# Reading a minibinder interface, swap by swap

The target is a bacterial very short patch repair endonuclease: MDVHDKKTRSFNMSQIKSSGTKPEKTVRSLCHKLGLRFRLNRTIHGTKPDLVLVSRKLAVFVHGCFWHSHNCKFGNVYPKTNAIFWAEKRQRTLERDFQNIKNLEENSWSALVIWECDLKDLDKTQKIILDKISTLF

The starting design is a 70-residue minibinder: QVPPEVLERLLEIAREGKEEGDASEALREIFDVLEENGYEAVAADYLDYFAFYLEGLMSFEEVKEKAEKL

The predicted pose of the binder on its target:
């Protein structure tokens, strides 16, 4: 059961596994399946995308619908007990999201936002990605 | 107002999500469980506390106590 060679263990130990939420990892897997080369942990014009397609100057952001105030069922939940805290936090996030897109576009980069709720339908998400890429050329 | 068995499921999701660093996924899963079990009308109250816990602003014992009183 517990038998595995040192090379397999060393390879696993060399991987950085602390980064990335499940939705982010889902998008990475989808891009990999699609044959798209991507980079992680890149700062692009002051923004920190969840992944980048460098050859296409495309920054991809995977947004949680509650935190980024998506217009969907989950994103339209408005907590009441800590309402001021959540309103201020979500407003700061919206301002940062707007500034990130502006920074990218002013520097000839494109942004793609993938919403967490869209990831329930991977065929649709794949189409969203491929459609975006097709507009960059 | 949520039955104890549903609340225990929510608490498990929240704790696992915090341990794994998947706060956004955990909160969505909590919302989905509440919706699937017919508790949409009170979801905002539960999500408030669970989101606070996932952000590190409330301990697990605090969120459990507050959620049990809803």
């Amino acid at each position: 059961m517990d038998v595995h060679d040192k090379k397999t263990r060393s390879f696993n130990m060399s991987q950085i596994k602390s980064s990335g939420t499940k939705p982010e990892k889902t998008v990475r897997s989808l891009c990999h399946k699609l044959g798209l080369r991507f980079r992680l942990n890149r700062t692009i014009h002051g923004t920190k995308p969840d992944l980048v397609l460098v050859s296409r100057k495309l920054a991809v952001f995977v947004h949680g619908c509650f935190w980024h105030s998506h217009n969907c069922k989950f994103g339209n939940v408005y907590p009441k007990t800590n309402a001021i805290f959540w309103a201020e936090k979500r407003q700061r996030t919206l301002e940062r999201d707007f500034q990130n897109i502006k920074n990218l576009e002013e520097n000839s980069w494109s942004a793609l936002v993938i919403w967490e709720c869209d990831l329930k339908d991977l065929d649709k998400t794949q189409k969203i990605i491929l459609d975006k890429i097709s507009t960059l050329f | 107002q949520v039955p104890p068995e549903v609340l225990e499921r929510l608490l498990e999701i929240a704790r696992e999500g915090k341990e794994e660093g998947d706060a956004s996924e955990a909160l969505r899963e909590i919302f989905d469980v509440l919706e699937e079990n017919g508790y949409e009308a009170v979801a905002a109250d539960y999500l408030d506390y669970f989101a606070f816990y996932l952000e590190g602003l409330m301990s697990f014992e605090e969120v459990k106590e507050k959620a049990e009183k809803l």

The site on the target includes an aromatic patch (Phe66, Trp67, Phe74, Phe85 and Trp86), a loop running from Val77 to Asn82, and charged residues such as Lys22, Lys73, Glu116 and Lys120. The binder meets it mainly with its second and third helices.

Every structure and binding outcome here comes from prediction, with nothing measured. Each step makes one swap in the reference, the best design so far.

## Step 1: L47F

Is L47F bad news for binding?

Prediction: Yes, it's bad news. Leu47, on the binder's third helix, rests against the target's Phe74 and Val77. Phenylalanine keeps both and reaches Phe66, but the binder's Tyr49 loses touch with the target's Thr81. The larger ring may nudge the helix out of place.

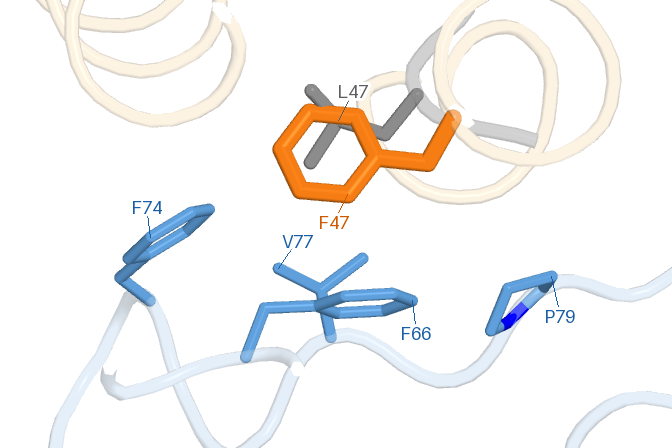
L47F beside the target's Phe66, Phe74, Val77 and Pro79, with the old side chain gray, the new one orange and target residues blue. Here and below, any dashes link polar atoms that lie close in one sampled model; some don't hold up in repeat predictions, and the text doesn't count them.

## Step 2: L27Q

Does the L27Q variant bind more tightly or more loosely than the reference?

Prediction: Far more loosely. Leu27, on the binder's second helix, nestles among the target's Phe66, Trp67 and Phe74. With glutamine, the model cannot place the binder with confidence. A polar amide probably pays too much for leaving water to sit among these rings.

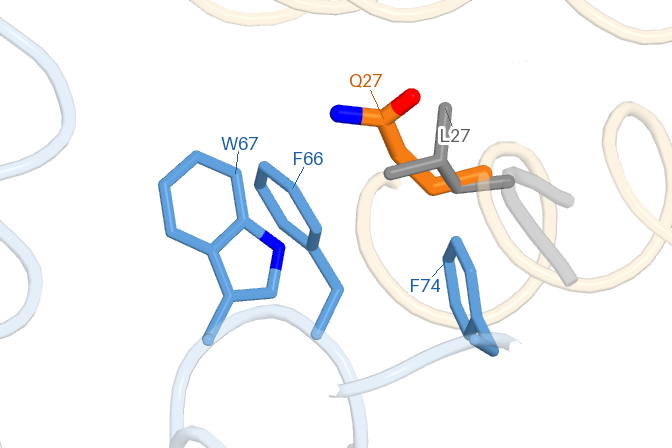
L27Q with the target's Phe66, Trp67 and Phe74.

## Step 3: S24Q

Evaluate S24Q: better binder, worse binder, or equivalent?

Prediction: Equivalent. The binder's Ser24, in helix 2, hydrogen-bonds to the target's Trp67 and Glu116. Glutamine gives up those bonds, stays against Trp67 and bonds to the backbone of Gly64, while the binder's Glu55 picks up a bond to Trp67. The trade appears even, and Ser24 stays.

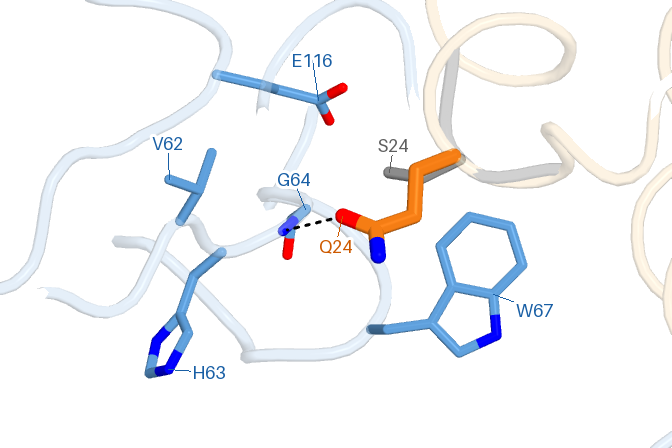
S24Q near the target's Gly64, Trp67 and Glu116, with the old binder laid onto the new pose.

## Step 4: D48N

Does D48N spell trouble for binding?

Prediction: Yes, it weakens binding. Asp48, in binder helix 3, hydrogen-bonds to the target's backbone at Lys80, Thr81 and Asn82, and to the side chains of Asn82 and Trp86. Asparagine keeps the side-chain bonds but loses those to the backbone. A carboxylate accepts hydrogen bonds through both oxygens, which likely suits this loop better than a neutral amide.

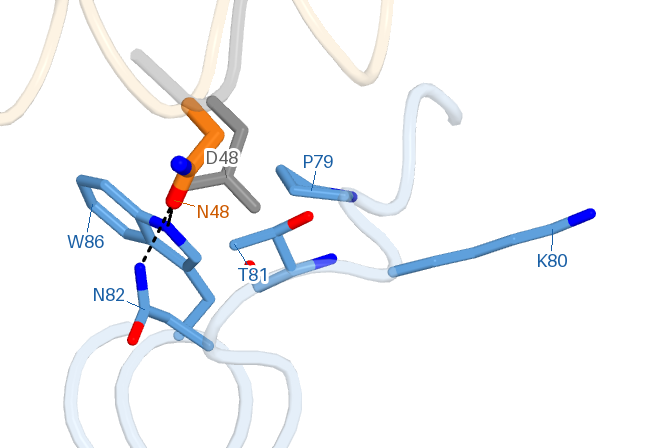
D48N with the target's Pro79 to Asn82 and Trp86.

## Step 5: D48S

Is binding tighter or looser with D48S?

Prediction: Looser than the reference. Serine bonds to the target's Thr81 and Trp86, but drops aspartate's links to Lys80 and Asn82. A short, neutral hydroxyl seems able to do only part of the job.

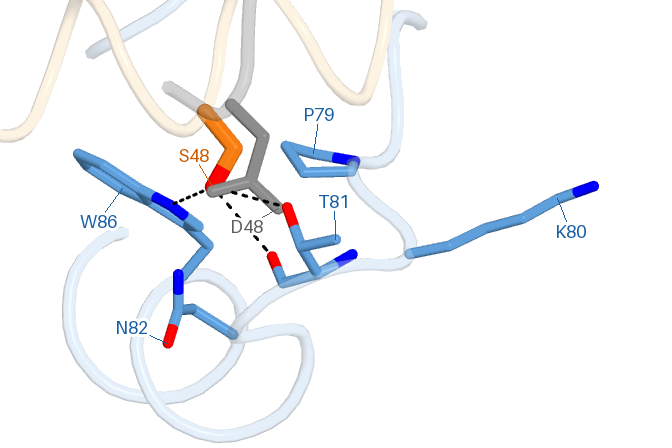
D48S with the target's Pro79 to Asn82 and Trp86.

## Step 6: E55G

Does E55G make a better, worse or equivalent binder?

Prediction: An equivalent one. Glu55, in binder helix 3, touches the target's Trp67 and forms a salt bridge with Lys89. Glycine loses both, but its backbone bonds to that of the target's Asn12, and the binder gains contacts with the target's Gln15, Ile16 and Ser18. These may offset the loss, so the salt bridge's own worth remains unclear. Glu55 stays.

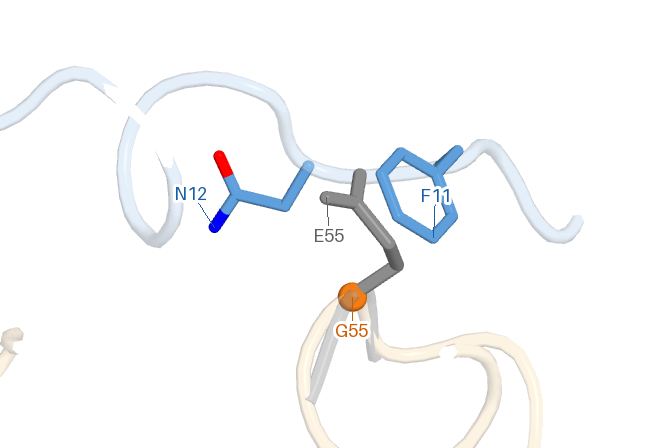
E55G near the target's Phe11 and Asn12, with the old binder laid onto the new pose.

## Step 7: R28F

Is R28F bad news for the binder's grip?

Prediction: No, it's good news. Arg28, in binder helix 2, lies on the target's Phe74 and pairs with Glu116, but also brings positive charge close to Lys120. Phenylalanine gives up the salt bridge and settles against Phe74, Glu116, Cys117 and Lys120. The binder's Glu25 also gains contacts with the target's Pro23 and Glu116. Less repulsion and broader packing plausibly explain the gain, and R28F enters the reference.

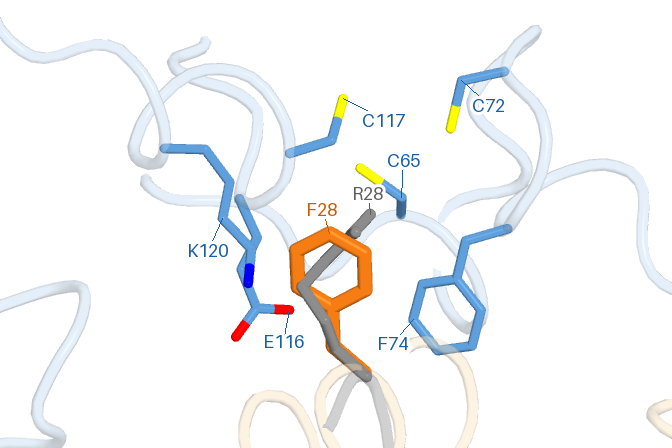
R28F with the target's Phe74, Glu116, Cys117 and Lys120.

## Step 8: A51L

Does the A51L variant hold the target more tightly or more loosely?

Prediction: Much more loosely. Ala51, in binder helix 3, sets its methyl group against the target's Trp86. Leucine reaches Phe66 and Trp67 as well, but the binder's Ser24 loses contacts with the target's Trp67 and Glu116, and its Asp22 no longer lies against Lys22. The added bulk may wedge the surfaces apart.

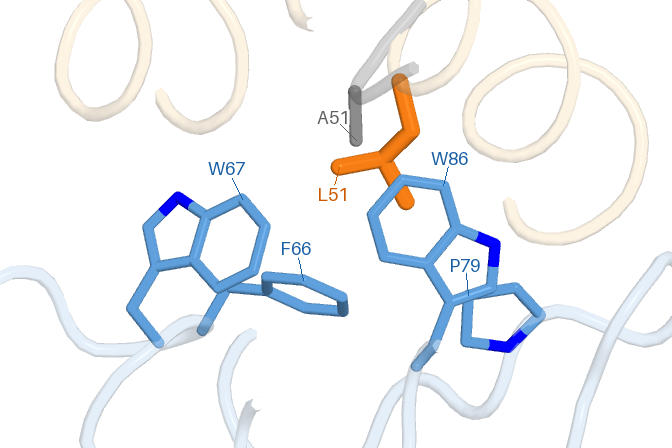
A51L with the target's Phe66, Trp67, Pro79 and Trp86.

## Step 9: A51T

Evaluate A51T: better, worse, or equivalent?

Prediction: A far worse binder. Where alanine sits against the target's Trp86, threonine leaves the complex without a reliable modelled arrangement. Even this modest enlargement may be too much, and a branched, polar side chain is probably awkward in a helix facing aromatic rings.

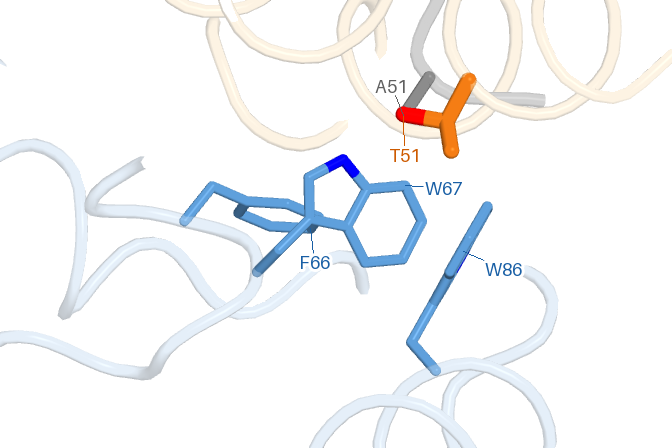
A51T with the target's Phe66, Trp67 and Trp86.

## Step 10: F28L

Does F28L hurt binding?

Prediction: No, it neither hurts nor helps. Leucine keeps phenylalanine's contacts with the target's Phe74 and Lys120, though not with Glu116 or Cys117. This suggests that an uncharged, hydrophobic side chain matters more here than a ring. The reference keeps Phe28.

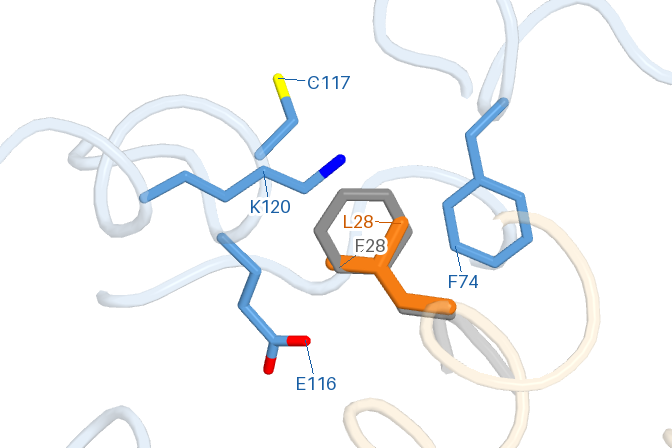
F28L with the target's Phe74, Glu116, Cys117 and Lys120.

## Step 11: E25Y

Does E25Y tighten or loosen binding?

Prediction: Neither; it binds about as well. Glu25, in binder helix 2, lies against the target's Lys22 and Pro23, with a backbone hydrogen bond to Glu116. Tyrosine preserves all of this, so the negative charge looks dispensable. The reference is unchanged.

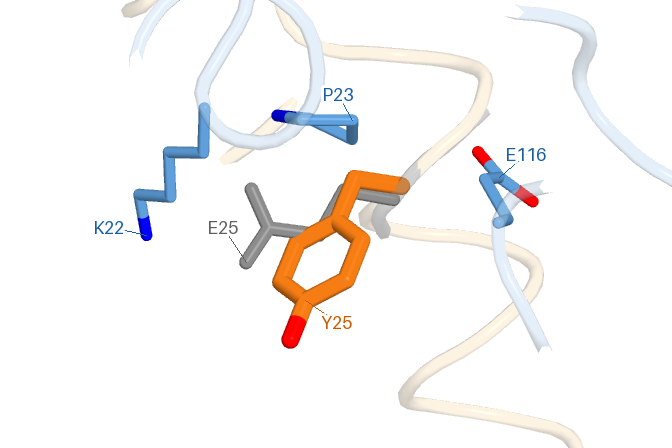
E25Y with the target's Lys22, Pro23 and Glu116.

## Step 12: F52Q

Is the F52Q binder better, worse, or equivalent?

Prediction: Far worse. Phe52, in binder helix 3, covers the target's Asn82, Phe85 and Trp86. Glutamine touches only Trp86, and the binder's Asp48 loses its bonds to the backbone of Thr81 and Asn82. The ring apparently both buries hydrophobic surface and steadies the neighboring polar network.

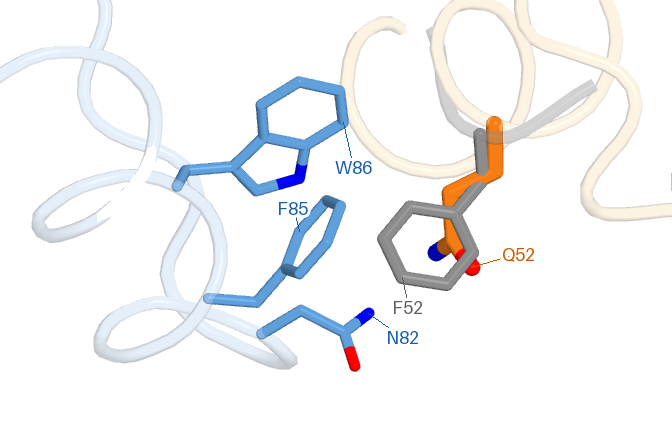
F52Q with the target's Asn82, Phe85 and Trp86.

## Step 13: A51P

Is A51P bad news for binding?

Prediction: Yes, very bad news. Proline keeps alanine's contact with the target's Trp86 and adds Phe66. However, the binder's Leu27 and Leu47 come away from the target's Phe74, and its Phe31 from Val77. Proline is bulkier than alanine and lacks the backbone NH a helix relies on, so it may both crowd the site and distort helix 3.

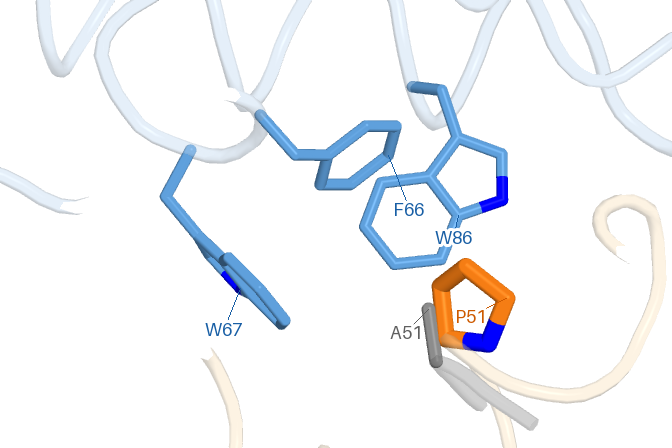
A51P with the target's Phe66, Trp67 and Trp86.

## Step 14: E25W

Does the E25W variant bind more tightly or more loosely than the reference?

Prediction: More tightly. Like glutamate, tryptophan lies against the target's Lys22 and Pro23, though the backbone bond to Glu116 disappears. The contacts alone don't explain the gain. Perhaps the broad indole covers the proline and the lysine's carbon chain better than glutamate or tyrosine can. E25W joins R28F in the reference.

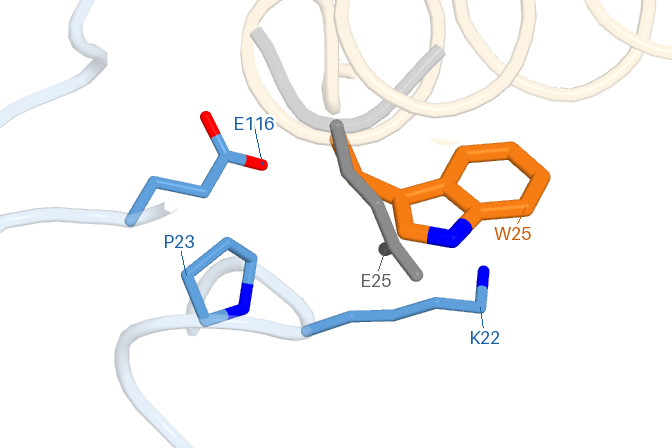
E25W with the target's Lys22, Pro23 and Glu116.

## Step 15: A44S

Evaluate A44S: better binder, worse binder, or equivalent?

Prediction: Equivalent. Ala44, in binder helix 3, only grazes the target's Val77, Tyr78 and Pro79, and serine does the same. A small change at the rim seems to matter little, and Ala44 stays.

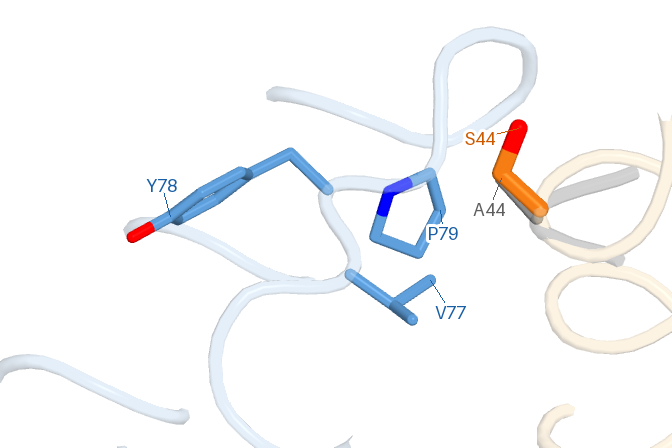
A44S with the target's Val77, Tyr78 and Pro79.

## Step 16: D48Y

Is D48Y a setback for binding?

Prediction: Yes, a large one. Tyrosine leans on the target's Thr81, Asn82 and Trp86 and keeps a bond to Asn82, but loses aspartate's bonds to Trp86 and the loop backbone. The binder's Phe52 also slips off Asn82. A bulky ring seems an even poorer stand-in for the carboxylate than asparagine or serine.

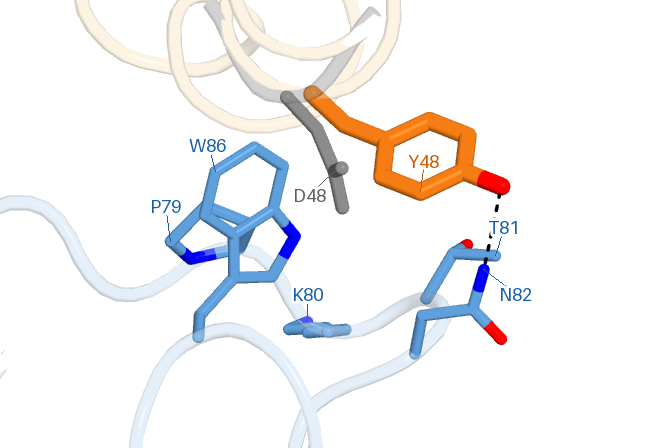
D48Y with the target's Pro79 to Asn82 and Trp86.

## The resulting design

The best design carries E25W/R28F, has a confidently modelled interface and is predicted to bind far better than the start: QVPPEVLERLLEIAREGKEEGDASWALFEIFDVLEENGYEAVAADYLDYFAFYLEGLMSFEEVKEKAEKL

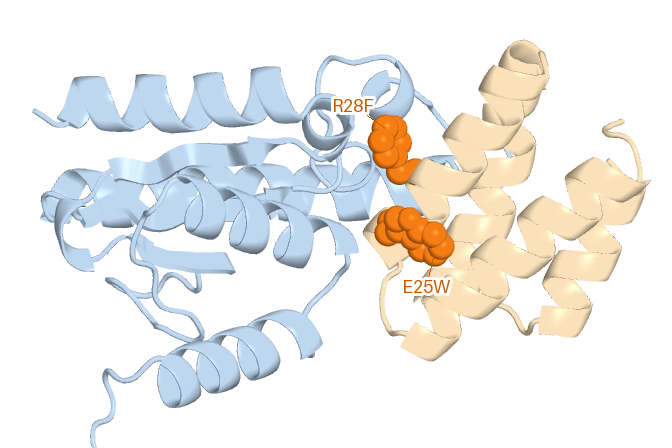
The whole final complex, with the target pale blue, the binder pale orange and the side chains that differ from the start as orange spheres.

## What this target wants from a binder

The predictions favor a closely fitted hydrophobic core: the binder's Leu27 against the target's Phe66, Trp67 and Phe74, and its Phe52 against Phe85 and Trp86. Glutamine at either position is predicted to be very costly. Size matters too, with leucine preferred to phenylalanine at binder position 47, and alanine strongly preferred to leucine, threonine or proline at 51.

Binder position 48 is the polar anchor. The models favor aspartate, whose compact carboxylate engages the target's Thr81, Asn82 and Trp86 more fully than any replacement tried.

The predicted gains lie on helix 2. Binder position 28 favors phenylalanine or leucine over a positive charge near the target's Lys120, and position 25 favors tryptophan against Lys22 and Pro23. Positions 24, 44 and 55 each tolerate the one swap tried. The binder's Phe31, and its salt bridges from Asp32 to Lys120 and Glu35 to Lys73, persist but go untested.

Above all, the predictions argue against putting polar groups in the core, disturbing the aspartate anchor, or adding bulk where the fit is already close.